Target, an Actinomycetes carrier domain-containing protein: MHLPTLEVSVDRLMAVSRISVFDPDTPLTTSGVDSLDLMEWVYDMQEQYPDLGVDETIVESIDDTVTFRAVHQQLLAVHSTVAVAPAAGGK

Starting nanobody: QLQLVESGGGLVQAGGSMRLSCAASGSISGQIMGWHRQAPGKQRELVAAILGSITHYDDSVKGRFTISRDNTKNTVYLQMNSLKVEDTAVYYCARIVGLRDDDNNYWGQGTQVTVSS

Predicted structure:
């Protein structure tokens, strides 16, 4: 299994948001990406990476200081607890 | 098939408050849930949406309406305060599949909200 790069995560965000310019190092609240776009992006990432355990928690704490790079780092942090540990069966 | 059942609608005076509930027959965890409304002779419009703690509101209801959810009860709520006659509509609960295109959304049967002056 491969992890998405920041580039892939950004590309998918831009696709659902239908924007052509995006900087992952500026606050999300100023980026032209709205809360509907973030909702759709989470749904899209769950479909594309079903083994990562992506859920809404990676976007639950967004304030005026959170960048998309930070959101992507949270996504990778969720995976690091799942990929190599003995899984809890059936959950 | 997912079933959505709205409740809590009725008649209220302008300036009043009302809380709508939407019970889902299956899990809503990880799903975008929302409320739309349709006034007589108007197109159905998104009022509010929720995914986890992320919320979105139409500009016409910001500061007056609050969407929330309880995943353990598979229930979504819409708290409506400072109601105006313009808020009169049938309110539909939805599991939202397309935020820009609502053709594939799952809809409840709707609940009437009537705001009298």
């Amino acid at each position: 299994m491969h992890l998405p790069t920041l580039e892939v995560s950004v590309d998918r965000l831009m696709a659902v948001s239908r924007i052509s310019v995006f900087d992952p190092d500026t606050p999300l609240t100023t980026s032209g990406v709205d809360s509907l776009d973030l909702m759709e992006w989470v749904y899209d990432m769950q479909e594309q990476y079903p083994d990562l355990g992506v859920d809404e928690t990676i976007v639950e704490s967004i304030d005026d200081t959170v960048t998309f790079r930070a959101v992507h780092q949270q996504l990778l942090a969720v995976h690091s607890t799942v990929a190599v540990a003995p899984a809890a069966g059936g959950k | 098939q997912l079933q959505l059942v709205e409740s809590g609608g009725g008649l209220v005076q302008a300036g009043g408050s009302m809380r709508l509930s939407c019970a889902a027959s299956g899990s809503i965890s990880g799903q975008i849930m929302g409320w739309h409304r349709q006034a007589p002779g108007k197109q159905r419009e998104l009022v509010a949406a929720i995914l986890g703690s992320i919320t979105h509101y139409d500009d016409s209801v910001k500061g007056r309406f609050t969407i929330s959810r309880d995943n353990t009860k598979n229930t979504v709520y819409l708290q409506m305060n400072s109601l105006k006659v313009e808020d009169t509509a049938v309110y539909y609960c939805a599991r939202i599949v397309g935020l820009r295109d609502d053709d594939n959304n799952y809809w409840g049967q709707g609940t009437q909200v009537t705001v009298s002056s």

The site was largely helical, with hydrophobic target residues L36, M39, V42, Y43 and V59 alongside acidic E40, D55, E56 and E60. The starting binder gathered I32, A49, L51, I54 and L99 around target M39. Numbering is sequential along each chain, and all mutations were in the binder. All structures and binding effects were computed, and none was tested experimentally.

The first variant, H56R with L99Y, scored below the parent sequence (the best design so far, here the starting nanobody). H56 had hydrogen-bonded to target S35, and L99 had rested against target L36, M39 and E40. The variant could not be placed reliably, so neither mutation could be singled out.

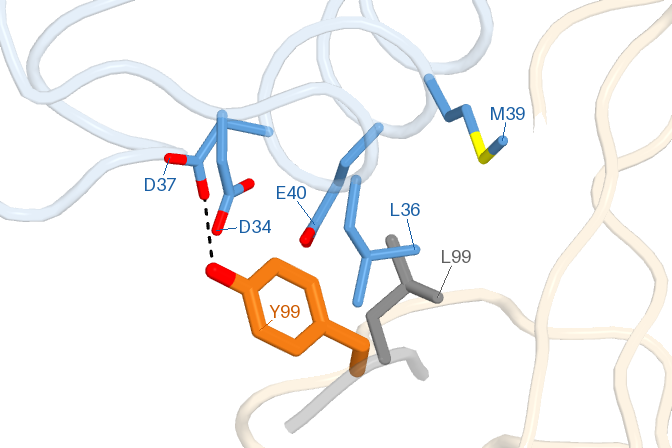
L99Y near target L36, M39 and E40, with the old side chain gray, the new one orange and target residues blue. In every panel, a dashed line is a polar contact in that particular model; a bond that most other predictions lack is treated as absent in the text.

G30N in CDR1 gave a better predicted binder and was carried forward. Glycine had only grazed target Q46 and E56, whereas asparagine lay against target D55 and hydrogen-bonded to target E56 through both backbone and side chain. Backbone hydrogen bonds also formed from binder I32 to target Y43 and from binder G52 to target E56. A neutral hydrogen-bond donor suits this acidic edge, and it may have steadied both loops.

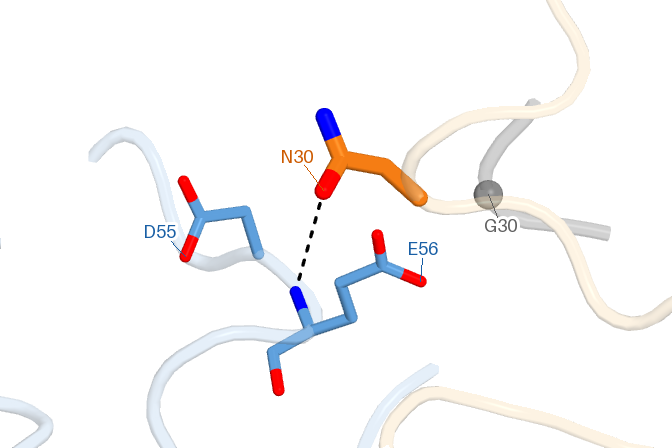
G30N beside target D55 and E56.

N30G with H56Y scored below the new parent sequence. Tyrosine touched target L36 as histidine had. Glycine kept a backbone hydrogen bond to target E56, but the other contacts gained with asparagine disappeared, suggesting that the reversion accounted for much of the loss.

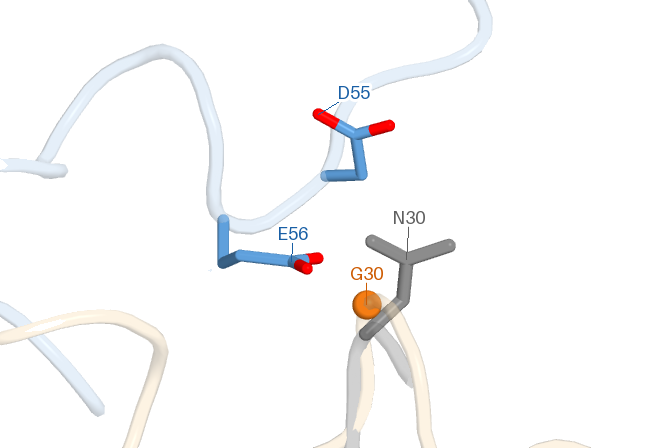
N30G beside target D55 and E56.

The CDR2 pair I50L and L51I made a far poorer predicted binder, with no dependable pose. I50 had hardly reached target M39, while L51 had nestled among target M39, V42, E56 and V59. Both mutations preserved hydrophobicity and moved only a branch point, so side-chain shape probably mattered in this stretch.

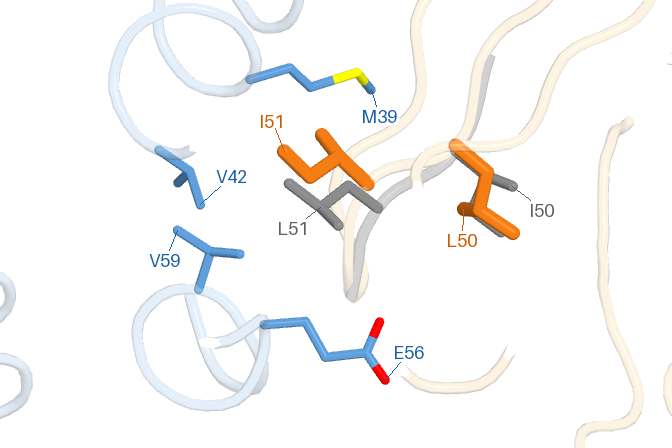
L51I and I50L, overlaid on the earlier pose, with target M39, V42, E56 and V59.

H56I alone scored far below the parent sequence. Histidine had leaned on target L36; isoleucine contacted target S35, L36 and M39, but with the binder in a different pose. A side chain branched close to the backbone may have fitted the original arrangement less well than a flat ring.

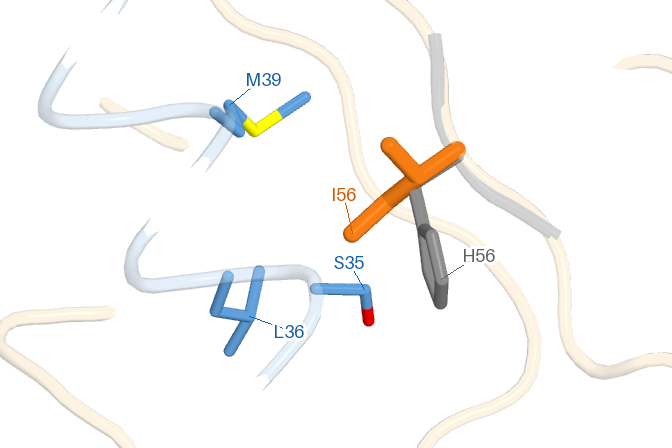
H56I with target S35, L36 and M39, the old binder overlaid on the new pose.

Combining I32S and I50L produced a much poorer predicted binder that could not be positioned with confidence. I32 had covered target M39 and Y43, a hydrophobic surface that a small, polar serine would be expected to match badly. I50L may also have contributed.

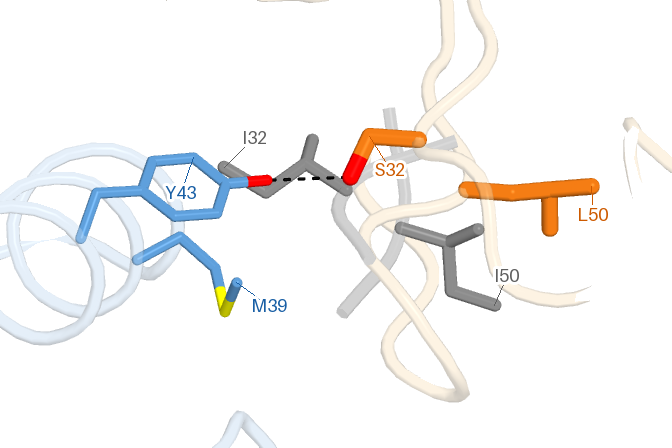
I32S and I50L near target M39 and Y43.

The variant carrying I50P and I54F scored far below the parent sequence, and its pose was uncertain. I54 had fitted against target L38, M39 and V59. Phenylalanine may have been too bulky there, or proline, which lacks a backbone NH, may have distorted the start of CDR2.

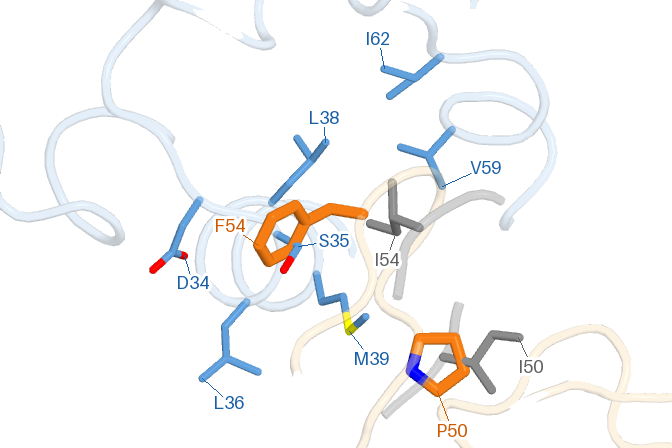
I54F and I50P, overlaid on the earlier pose, near target L38, M39 and V59.

A49F with I50V was a far poorer predicted binder and yielded no reliable complex. Alanine's methyl group had already reached target M39, so there was probably little room for a phenyl ring, although the effect of valine was not separated.

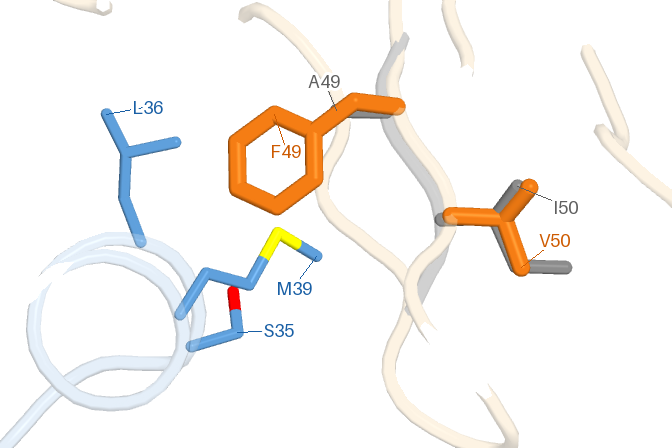
A49F and I50V, overlaid on the earlier pose, with target S35, L36 and M39.

V97I in CDR3 scored about level with the parent sequence and was not kept. Both side chains only brushed target Y43, so the extra carbon apparently found little to do.

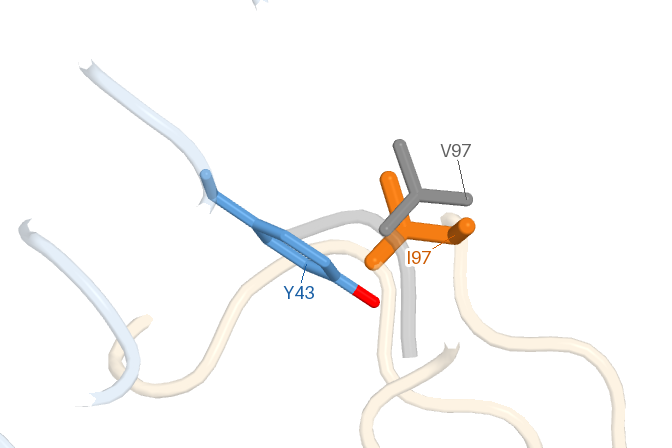
V97I beside target Y43.

I32V together with R100G gave a poorer predicted binder. Valine still met target M39 but lost the packing and backbone hydrogen bond to target Y43, which also lost its bond to binder I96. Glycine removed R100's salt bridge to target E40. Either loss could have mattered, and new packing between binder V97 and target Y43 evidently did not compensate.

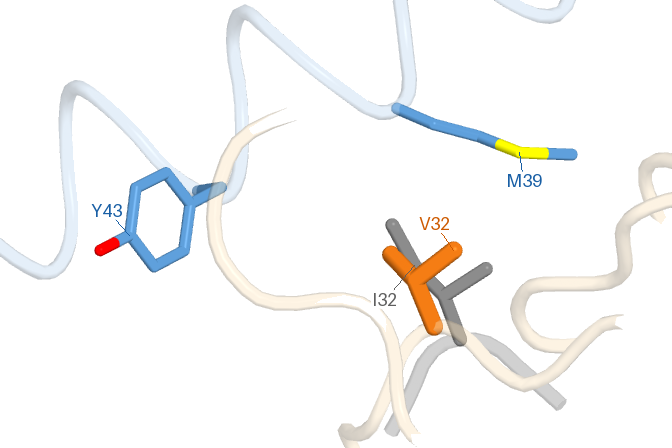
I32V with target M39 and Y43.

I50M with S53I scored below the parent sequence. Position 50 stayed at the fringe of target M39. S53 had hydrogen-bonded to the backbone of target V59 and E60, while isoleucine, lacking a hydroxyl, lay against target E60, I62 and V71 instead. Binder L51 and G52 lost contacts with target E56, suggesting that the new packing pulled CDR2 out of place.

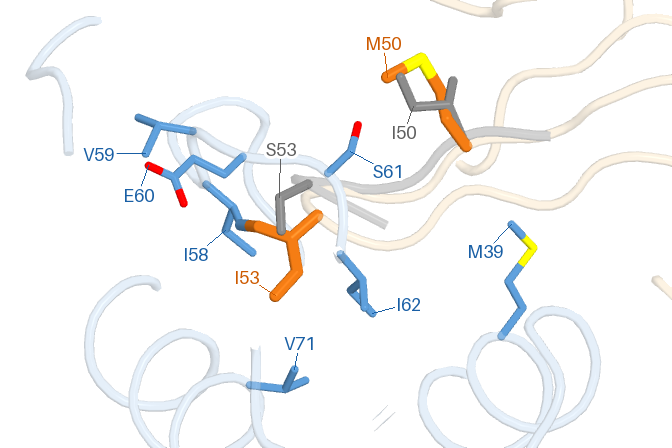
S53I and I50M near target M39, E60, I62 and V71, the old binder overlaid on the new pose.

I54L and G98S made a better predicted binder, and both were carried forward. Leucine retained the contacts with target L38, M39 and V59 and added target S35, although binder S53 lost a hydrogen bond to target V59. Position 98 made no lasting target contact before or after. A better fit by leucine was the likelier explanation, but serine could have influenced the shape of CDR3.

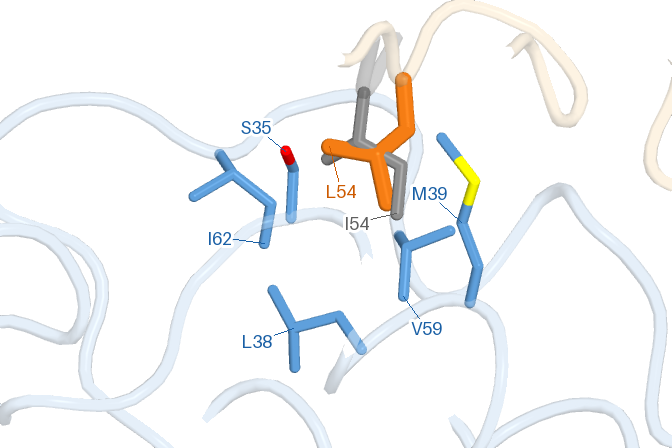
I54L among target S35, L38, M39 and V59.

I50M with R100N scored on a par with the parent sequence, which was retained. Methionine again hardly met target M39. Asparagine gave up the salt bridge to target E40 and a hydrogen bond to the backbone of target V16, but also removed a positive charge near target R18. The lost attraction and relieved repulsion may have cancelled.

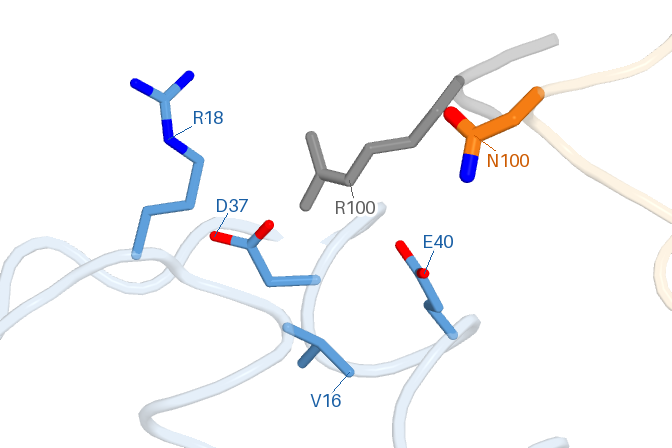
R100N near target V16, R18 and E40.

The N30G and L99G variant was a poorer predicted binder. Position 30 lost its hold on target D55 and E56, and the backbone hydrogen bonds from binder I32 and G52 vanished again. Position 99 exchanged packing against target L36 and E40 for a backbone hydrogen bond to the latter. Both glycines may also have loosened their loops.

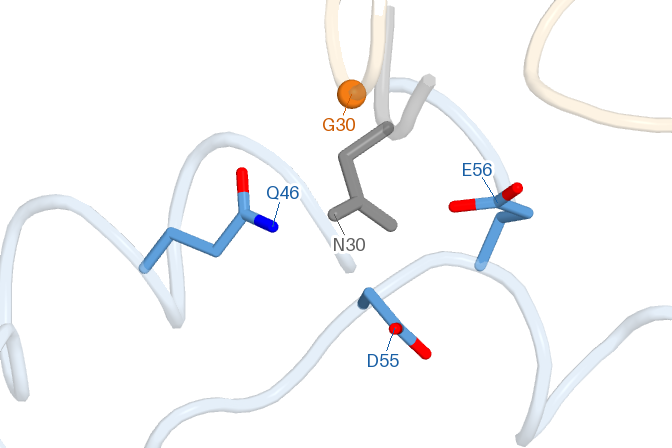
N30G near target Q46, D55 and E56.

T55H with H56M scored far below the parent sequence and had no trustworthy pose. The T55 backbone and H56 had both hydrogen-bonded to target S35, with H56 also touching target L36. Changing them together may have unsettled this end of CDR2.

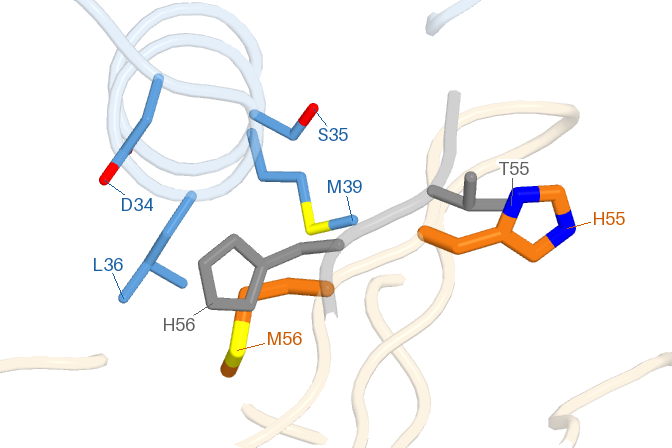
H56M and T55H near target S35, L36 and M39.

A49S and S53L gave a much poorer predicted binder. Serine still touched target M39, but placed a hydroxyl against a nonpolar side chain. Leucine replaced a hydrogen bond to the backbone of target E60 with simple packing. Binder I32 also lost target Y43, and binder L54 lost target L38, so the disturbance seemed to spread across the interface.

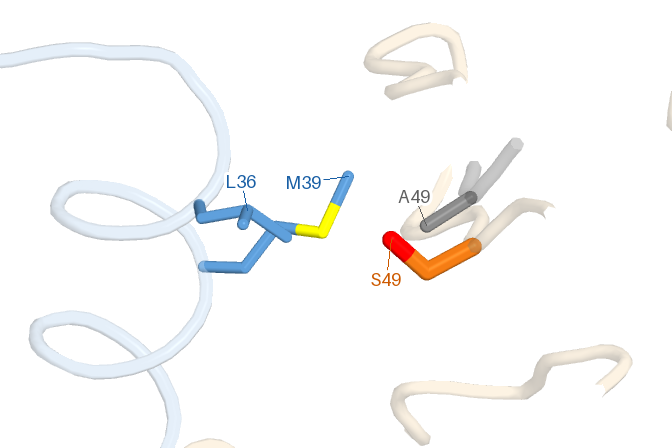
A49S beside target L36 and M39.

With G52S and S53T, predicted binding was essentially unchanged, and neither was kept. S52 preserved the backbone hydrogen bond to target E56 and added packing there, while T53 lost the bond to target E60. Binder H56 also lost its bond to target S35. Small polar residues appeared to be tolerated in this turn.

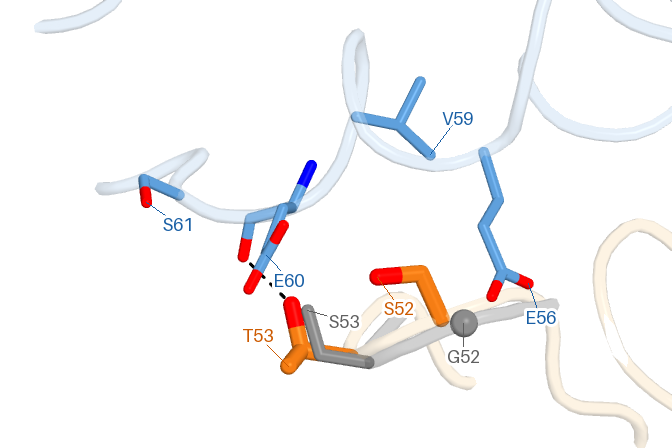
S53T and G52S near target E56, V59, E60 and S61.

Q31K with H56W scored above the parent sequence, and both were adopted. Lysine, like glutamine, only skimmed target Y43 and E56. Tryptophan stayed against target L36 without histidine's hydrogen bond to target S35. The contacts did not explain the gain, though a broader ring on the leucine or a positive charge near the acidic edge could have helped.

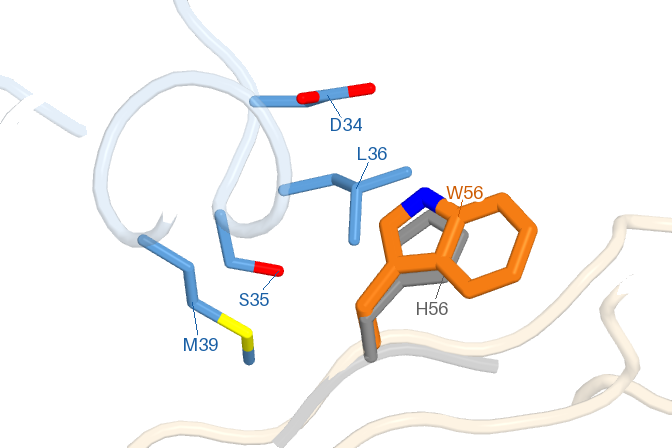
H56W near target S35, L36 and M39.

I32E with I96M was a far poorer predicted binder. Glutamate left target Y43 and hydrogen-bonded to target S35, while position 96 lost its backbone bond to target Y43. The pose shifted, and binder N30 lost its contact with target D55 and its bonds to target E56. A charge beside hydrophobic target M39 was a plausible cause, although I96M was not tested separately.

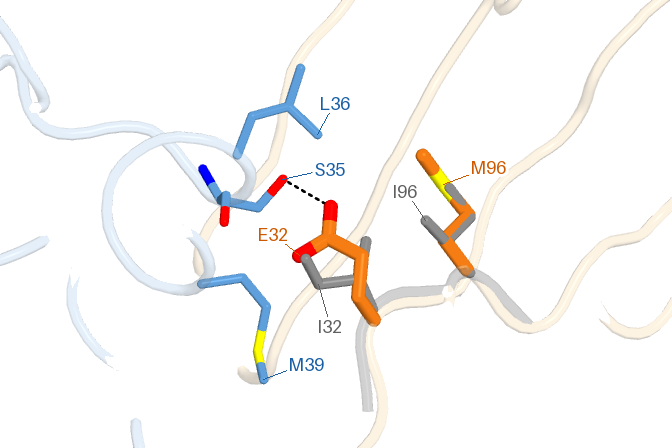
I32E and I96M with target S35, L36 and M39, the old binder overlaid on the new pose.

The best design carried G30N, Q31K, I54L, H56W and G98S. It scored far above the starting nanobody, and its interface was modeled with confidence.

Final sequence: QLQLVESGGGLVQAGGSMRLSCAASGSISNKIMGWHRQAPGKQRELVAAILGSLTWYDDSVKGRFTISRDNTKNTVYLQMNSLKVEDTAVYYCARIVSLRDDDNNYWGQGTQVTVSS

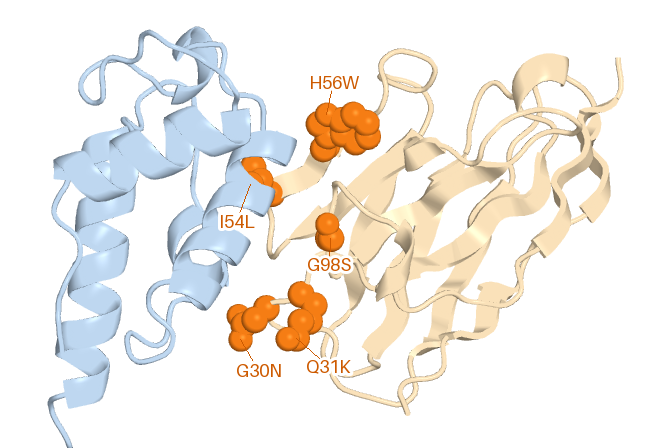
The final complex, with the target pale blue, the binder pale orange and side chains that differ from the start as orange spheres.

Overall, the predictions favored a closely fitted hydrophobic patch around target M39: on the binder, a small alanine at 49, isoleucine at 32, and leucines at 51 and 54. Target L36 was covered by binder L46, L99 and a ring at 56, tryptophan in the best design. Around this core they favored polar contacts, most clearly asparagine at 30 against target D55 and E56, along with a small hydroxyl side chain at 53. Backbone hydrogen bonds engaged target S35, Y43 and E56. Binder R69 and R100 formed salt bridges with target E56 and E40, respectively, though R100 appeared replaceable.

The predictions disfavored isoleucine at 56 and glycine at 30. Paired mutations, which gave less certain evidence, also argued against polar or charged residues at 32, bulky or polar ones at 49, large hydrophobic ones at 53, phenylalanine at 54, and altered branching at 50 and 51.